Target: CRISPR type III-B/RAMP module-associated protein Cmr5, from Candidatus Bathyarchaeota archaeon.

Target sequence: MEALNYPKILVEKFYRLAFNRNFAEAERLLGRIKNRLPKGDWGKGFLAALEGVLAACRTRDDKYVFVNKLPNDKKQLLKAAKDFRLRKESQVSSDFDKGFFTAWEYLAKIMAEGKVKRPS

Starting nanobody, numbered sequentially: QVQLAESGGGLVQAGGSLRLSCAASGRTDSILLMGWFRQAPGKERDFVAGINVGNGITYYADSVKGRFTITRDNYKNTLYLQMDSLKPEDTAVYYCKGLINLGGFSSINFVWGQGTLVTVSS

All structures and outcomes here were computed, and none was confirmed by experiment.

## Step 1: Leu99

Tyrosine in place of Leu99, in the binder's CDR3, greatly increased predicted affinity. Leucine had rested against target Phe100 and Phe101. Tyrosine lay against target Phe96, Asp97 and Phe100 and formed a hydrogen bond to Asp97. An aromatic ring with a hydroxyl probably suited this patch, where a carboxylate sits among phenylalanines. This design became the parent.

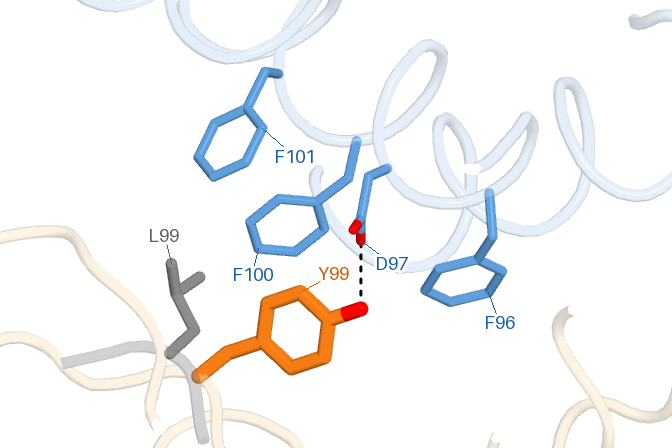
Tyrosine in place of Leu99 by target Phe96, Asp97, Phe100 and Phe101, with the old side chain gray, the new one orange and target residues blue. Here and below, any dashes link polar atoms that lie close in one sampled model; some don't hold up in repeat predictions, and the text doesn't count them.

## Step 2: Asn109

Aspartate in place of Asn109, in CDR3, left predicted affinity essentially unchanged. A marginal contact with target Arg87 became a salt bridge, but the cost of stripping water from both charges may have cancelled the attraction. The parent was kept.

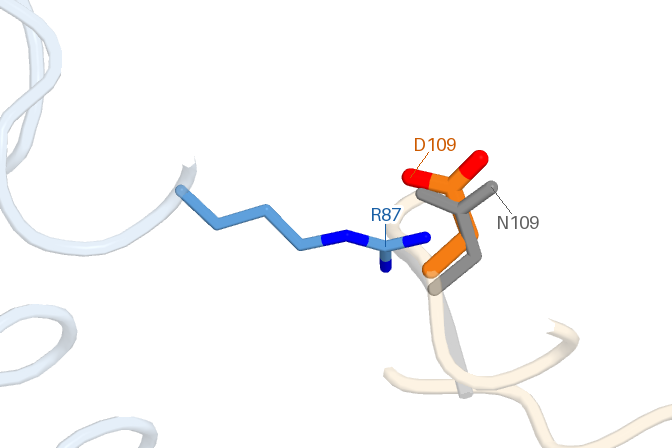
Aspartate in place of Asn109, beside target Arg87.

## Step 3: Phe105

Leucine in place of Phe105, in CDR3, was predicted to be tolerated but was not adopted. The ring had nestled among target Leu70, Pro71, Leu77, Ala80, Phe84, Trp104, Leu107, Ala108 and Met111, whereas leucine found no lasting partner. The contacts did not explain why leaving this hydrophobic pocket cost so little.

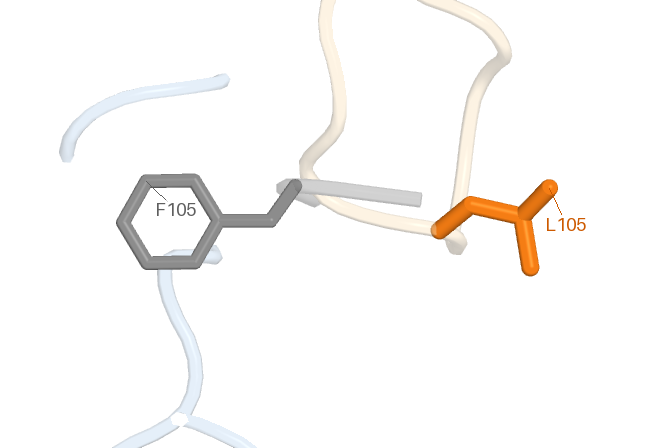
Leucine in place of Phe105, with the old binder overlaid on the new pose and no target residue near enough to draw.

## Step 4: Asn52

With methionine in place of Asn52, in CDR2, predicted affinity held steady. Methionine settled against target Ala48, Glu51 and Gly52, which asparagine had only grazed. Binder Leu33 lost its contact with target Ala48, so one contact may simply have replaced another. The parent stayed.

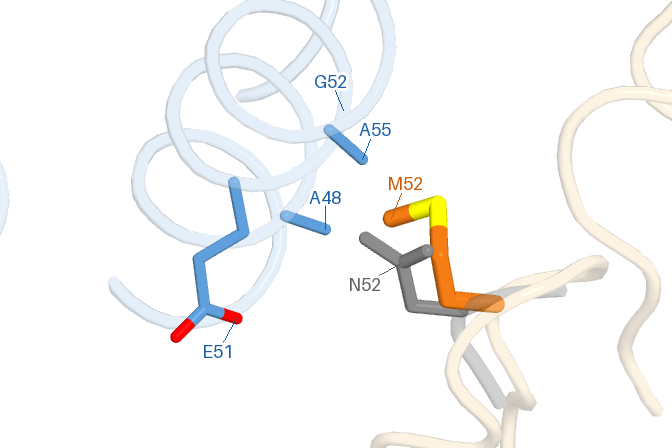
Methionine in place of Asn52, near target Ala48, Glu51, Gly52 and Ala55.

## Step 5: Gly54 and Tyr99

Leucine in place of Gly54 (CDR2) and phenylalanine in place of Tyr99 (CDR3) were together predicted to be neutral, and neither was kept. Glycine had scarcely reached target Ala55, while leucine covered it and target Tyr64. Phenylalanine stayed among the target's aromatic rings but lacked the hydroxyl that had bonded to Asp97. A gain at one site may have masked a loss at the other.

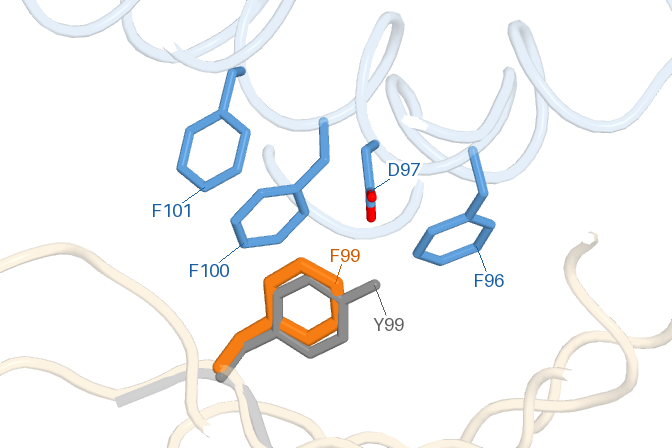
Phenylalanine in place of Tyr99, with target Phe96, Asp97, Phe100 and Phe101.

## Step 6: Tyr59

Predicted affinity decreased with isoleucine in place of Tyr59, in CDR2. Tyrosine had lain against target Ala48 and Glu51, hydrogen bonding to the glutamate. Isoleucine touched target Lys44 and Ala48 but no longer reached Glu51. Losing the ring, the hydroxyl or both was the likely cause, and the mutation was dropped.

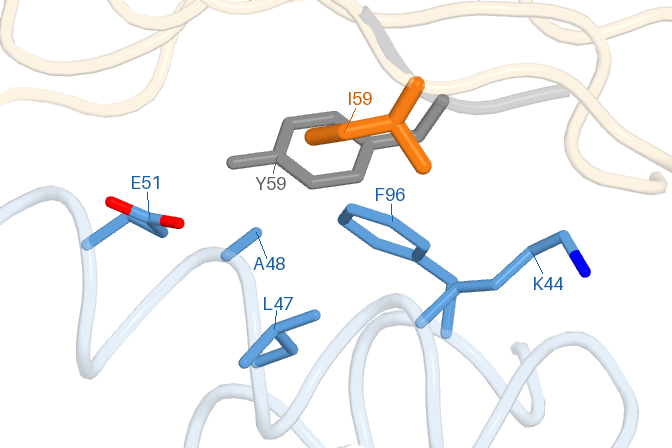
Isoleucine in place of Tyr59, with target Lys44, Leu47, Ala48, Glu51 and Phe96.

## Step 7: Tyr59 and Ile108

Phenylalanine in place of both Tyr59 (CDR2) and Ile108 (CDR3) was predicted to be tolerated, without displacing the parent. Binder Phe59 gave up target Glu51 and leaned on Lys44, Leu47 and Ala48. Binder Phe108 kept isoleucine's contacts with target Phe84 and Trp104 and its backbone hydrogen bond to Arg87, and added Phe100. Set beside step 6, this suggested that the ring at 59 mattered more than its hydroxyl, although the second mutation could have compensated.

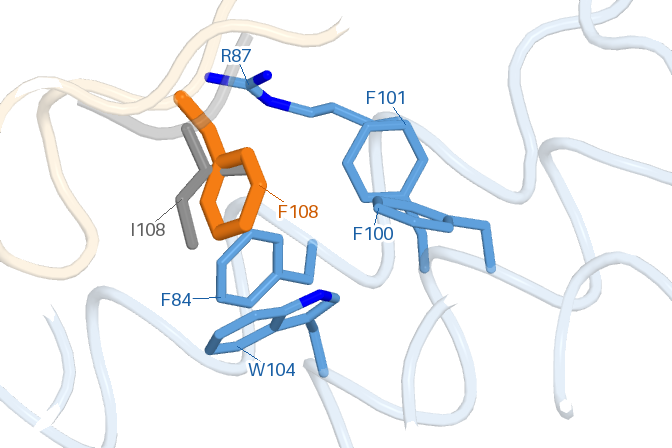
Phenylalanine in place of Ile108, among target Phe84, Arg87, Phe100, Phe101 and Trp104.

## Step 8: Leu33 and Phe105

Asparagine in place of Leu33 (CDR1), with glutamate in place of Phe105 (CDR3), was expected to reduce affinity sharply. Of leucine's target partners Ala48, Phe96 and Phe100, asparagine retained only Phe100. Glutamate left the hydrophobic pocket and merely brushed target Phe66. Polar groups probably suited these nonpolar surfaces poorly, but their effects could not be separated. Both were discarded.

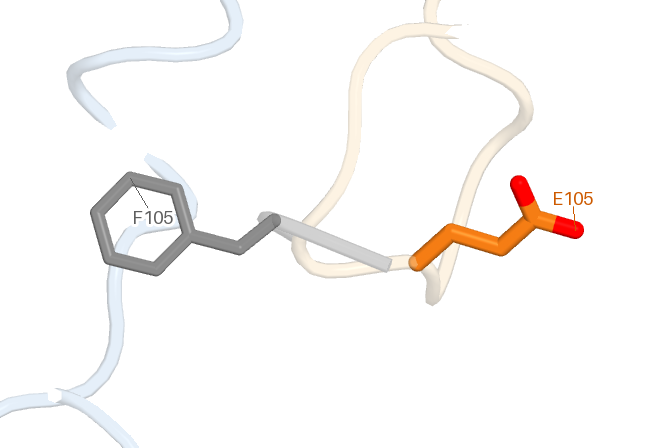
Glutamate in place of Phe105, with the old binder overlaid on the new pose and no target residue within drawing range.

## Step 9: Val53 and Tyr99

Threonine in place of Val53 (CDR2) and glutamate in place of Tyr99 (CDR3) were predicted to be highly damaging as a pair, so the parent stood. Neither residue at 53 engaged the target consistently. Glutamate still touched target Phe100, but lost Phe96 and put a negative charge near Asp97, formerly a hydrogen bond partner. Repulsion was a plausible cause, though an indirect effect of threonine remained possible.

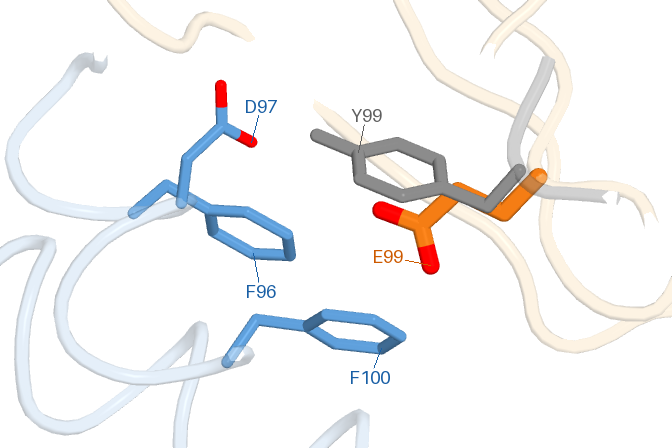
Glutamate in place of Tyr99, near target Phe96, Asp97 and Phe100.

## Step 10: Asn55 and Ile108

Serine in place of Asn55 (CDR2) plus threonine in place of Ile108 (CDR3) made little difference to predicted affinity, and neither was retained. Serine, like asparagine, only skimmed target Ala55. Threonine, branched like isoleucine, preserved the contacts with target Phe84 and Trp104 and the backbone hydrogen bond to Arg87, which may explain the tolerance.

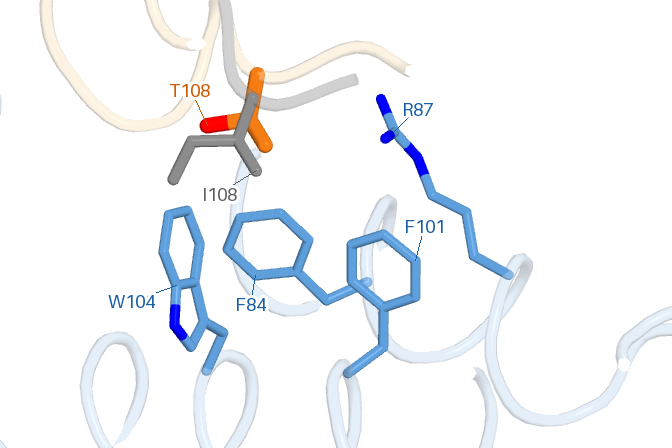
Threonine in place of Ile108, with target Phe84, Arg87, Phe101 and Trp104.

## Step 11: Asp29 and Asn101

Predicted affinity stayed level with glutamine in place of Asp29 (CDR1) and tryptophan in place of Asn101 (CDR3). Glutamine turned a faint contact with target Tyr64 into close packing and a hydrogen bond. Tryptophan, despite its size, met only target Phe66, as asparagine had. The added contact brought no evident net benefit, and the parent remained.

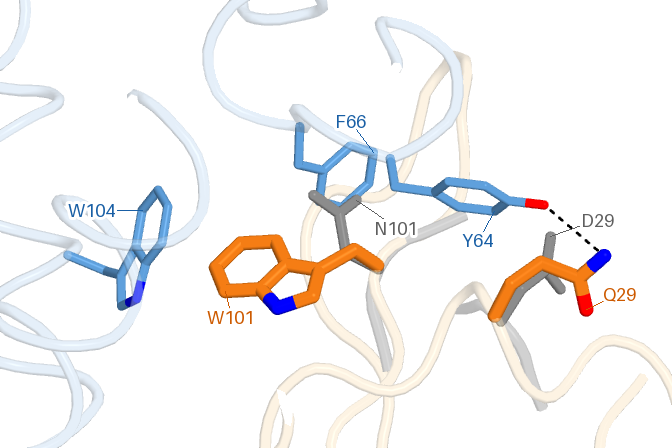
Tryptophan in place of Asn101 and glutamine in place of Asp29, with target Tyr64, Phe66 and Trp104.

## Step 12: Tyr59 and Phe105

Aspartate in place of Tyr59 (CDR2), combined with tryptophan in place of Phe105 (CDR3), decreased predicted affinity steeply. Aspartate traded target Ala48 and Glu51 for a salt bridge to Lys44. Tryptophan reached only target Pro71, Gln76 and Ala80, perhaps being too bulky for the pocket. Either loss of packing could have been responsible, and the pair was dropped.

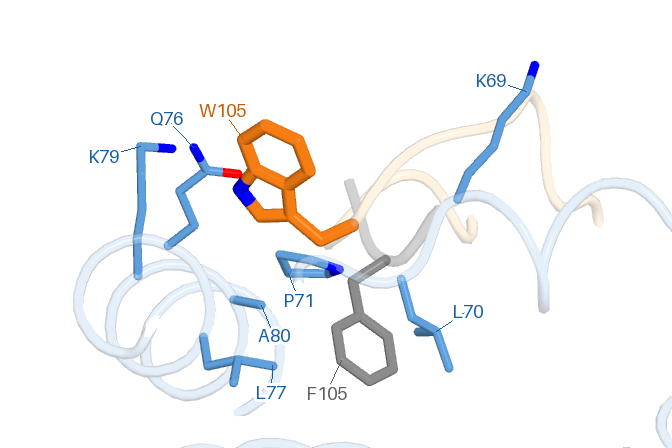
Tryptophan in place of Phe105, near target residues including Leu70, Pro71, Gln76 and Ala80.

## Step 13: Gly54

Valine in place of Gly54, in CDR2, was predicted to be neutral and was not carried forward. Where glycine had hardly met the target, valine touched Ala55 and Tyr64, as leucine had in step 5. Reaching this patch was apparently not enough by itself.

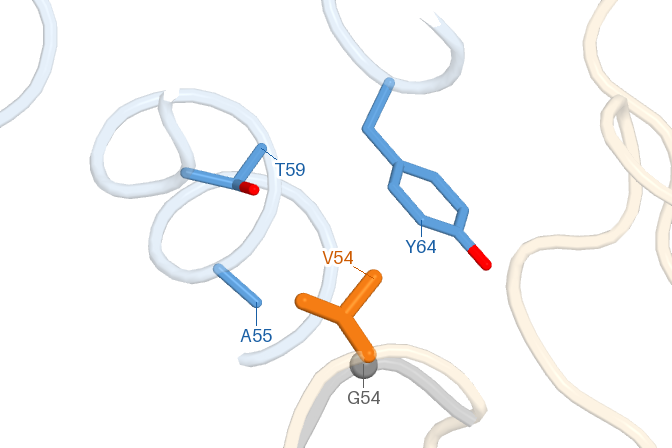
Valine in place of Gly54, beside target Ala55, Thr59 and Tyr64.

## Step 14: Gly104 and Ile108

Tyrosine in place of Gly104 and alanine in place of Ile108, both in CDR3, were expected to leave affinity much as it was. Tyrosine firmed up a slight contact with target Lys69, while alanine lost isoleucine's hold on target Phe84, Arg87 and Trp104. The binder shifted, bringing its Leu32 onto target Trp104 and its Leu102 onto target Phe66 and Phe84, which may have compensated. The parent was retained.

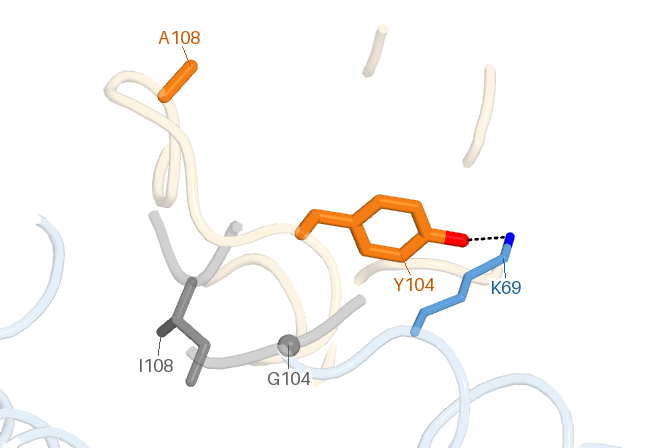
Alanine in place of Ile108 and tyrosine in place of Gly104, with target Lys69 and the old binder overlaid on the new pose.

## Step 15: Tyr99 and Phe105

Leucine in place of Tyr99 and aspartate in place of Phe105, both in CDR3, were together predicted to be severely damaging and were discarded. Leucine held only target Phe100, without the hydrogen bond to Asp97. Aspartate abandoned the pocket and just grazed target Gln76. Undoing step 1 might account for much of the decline, leaving aspartate's share uncertain.

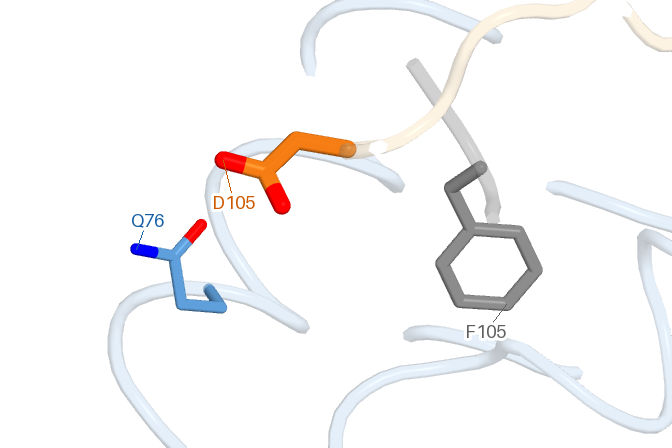
Aspartate in place of Phe105, with target Gln76 and the old binder overlaid on the new pose.

## Step 16: Asp29 and Gly54

Serine in place of Asp29 (CDR1), with leucine in place of Gly54 (CDR2), was expected to enhance affinity. Both old residues had made only glancing contacts. Serine now rested on target Lys63, and leucine spanned target Ala55 and Tyr64, plausibly burying more nonpolar surface. Neither mutation was tried alone, so the credit belonged to the pair. This design became the parent.

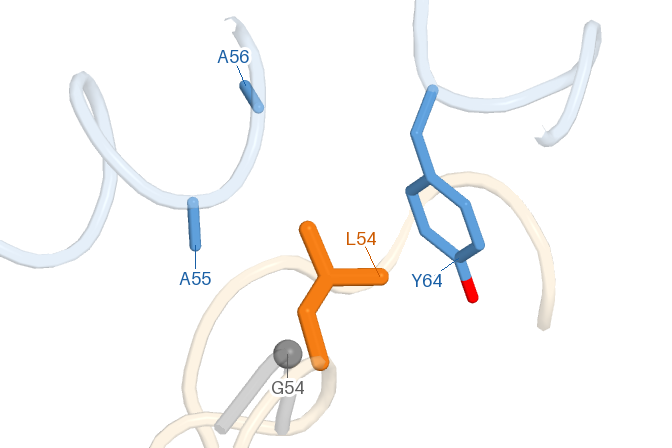
Leucine in place of Gly54, beside target Ala55, Ala56 and Tyr64.

## Step 17: Tyr59 and Asn109

Tryptophan in place of Tyr59 (CDR2) and phenylalanine in place of Asn109 (CDR3) decreased predicted affinity relative to the new parent. Tryptophan lay against target Lys44, Ala48 and Glu51 but lacked tyrosine's hydrogen bond to Glu51. Phenylalanine scarcely met target Arg87, to which asparagine had hydrogen bonded in this parent. Either lost bond may have contributed, and neither mutation was kept.

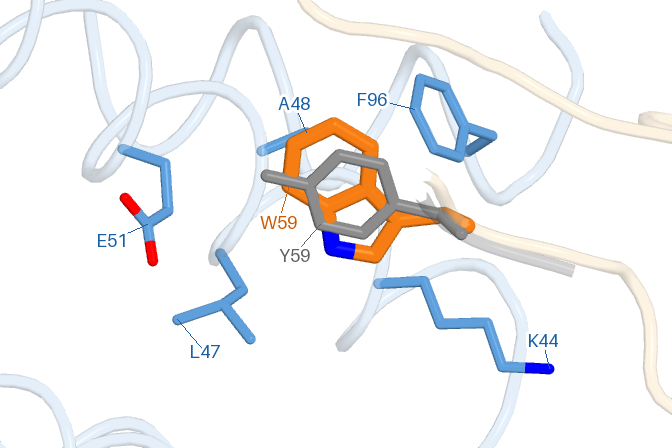
Tryptophan in place of Tyr59, with target Lys44, Leu47, Ala48, Glu51 and Phe96.

## The resulting design

The best design carried Tyr99 from step 1 and Ser29 and Leu54 from step 16. Its predicted affinity was far above that of the starting nanobody, and its interface was modelled with confidence.

Final sequence: QVQLAESGGGLVQAGGSLRLSCAASGRTSSILLMGWFRQAPGKERDFVAGINVLNGITYYADSVKGRFTITRDNYKNTLYLQMDSLKPEDTAVYYCKGYINLGGFSSINFVWGQGTLVTVSS

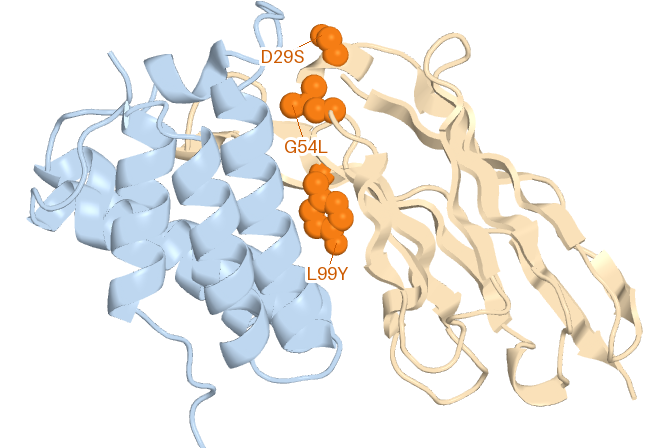
The final complex, with the target pale blue, the binder pale orange and side chains that differ from the start as orange spheres.

## What the predictions favored

The clearest preference was for tyrosine at binder position 99, with its ring against target Phe96 and Phe100 and a hydrogen bond to Asp97. Position 59 favored tyrosine against target Leu47, Ala48 and Glu51, although phenylalanine was tolerated in a pair. Serine at 29 and leucine at 54 were favored jointly, along target Ala55, Lys63 and Tyr64.

Nonpolar contacts also came from binder Leu33, on target Phe96 and Phe100, and binder Phe105, in the hydrophobic pocket, though leucine was tolerated at 105. Position 108 accepted varied side chains in paired mutations. Salt bridges from binder Asp62 to target Lys44 and binder Lys97 to target Asp97 persisted but were never probed.

The predictions argued against isoleucine at 59. On the weaker evidence of paired mutations, they also disfavored acidic residues at 59, 99 and 105, tryptophan at 59 or 105, asparagine at 33 and phenylalanine at 109. Overall, they favored keeping the target's nonpolar surfaces covered while giving its Asp97 a hydrogen bond donor, and an extra contact elsewhere was often not enough to increase predicted affinity.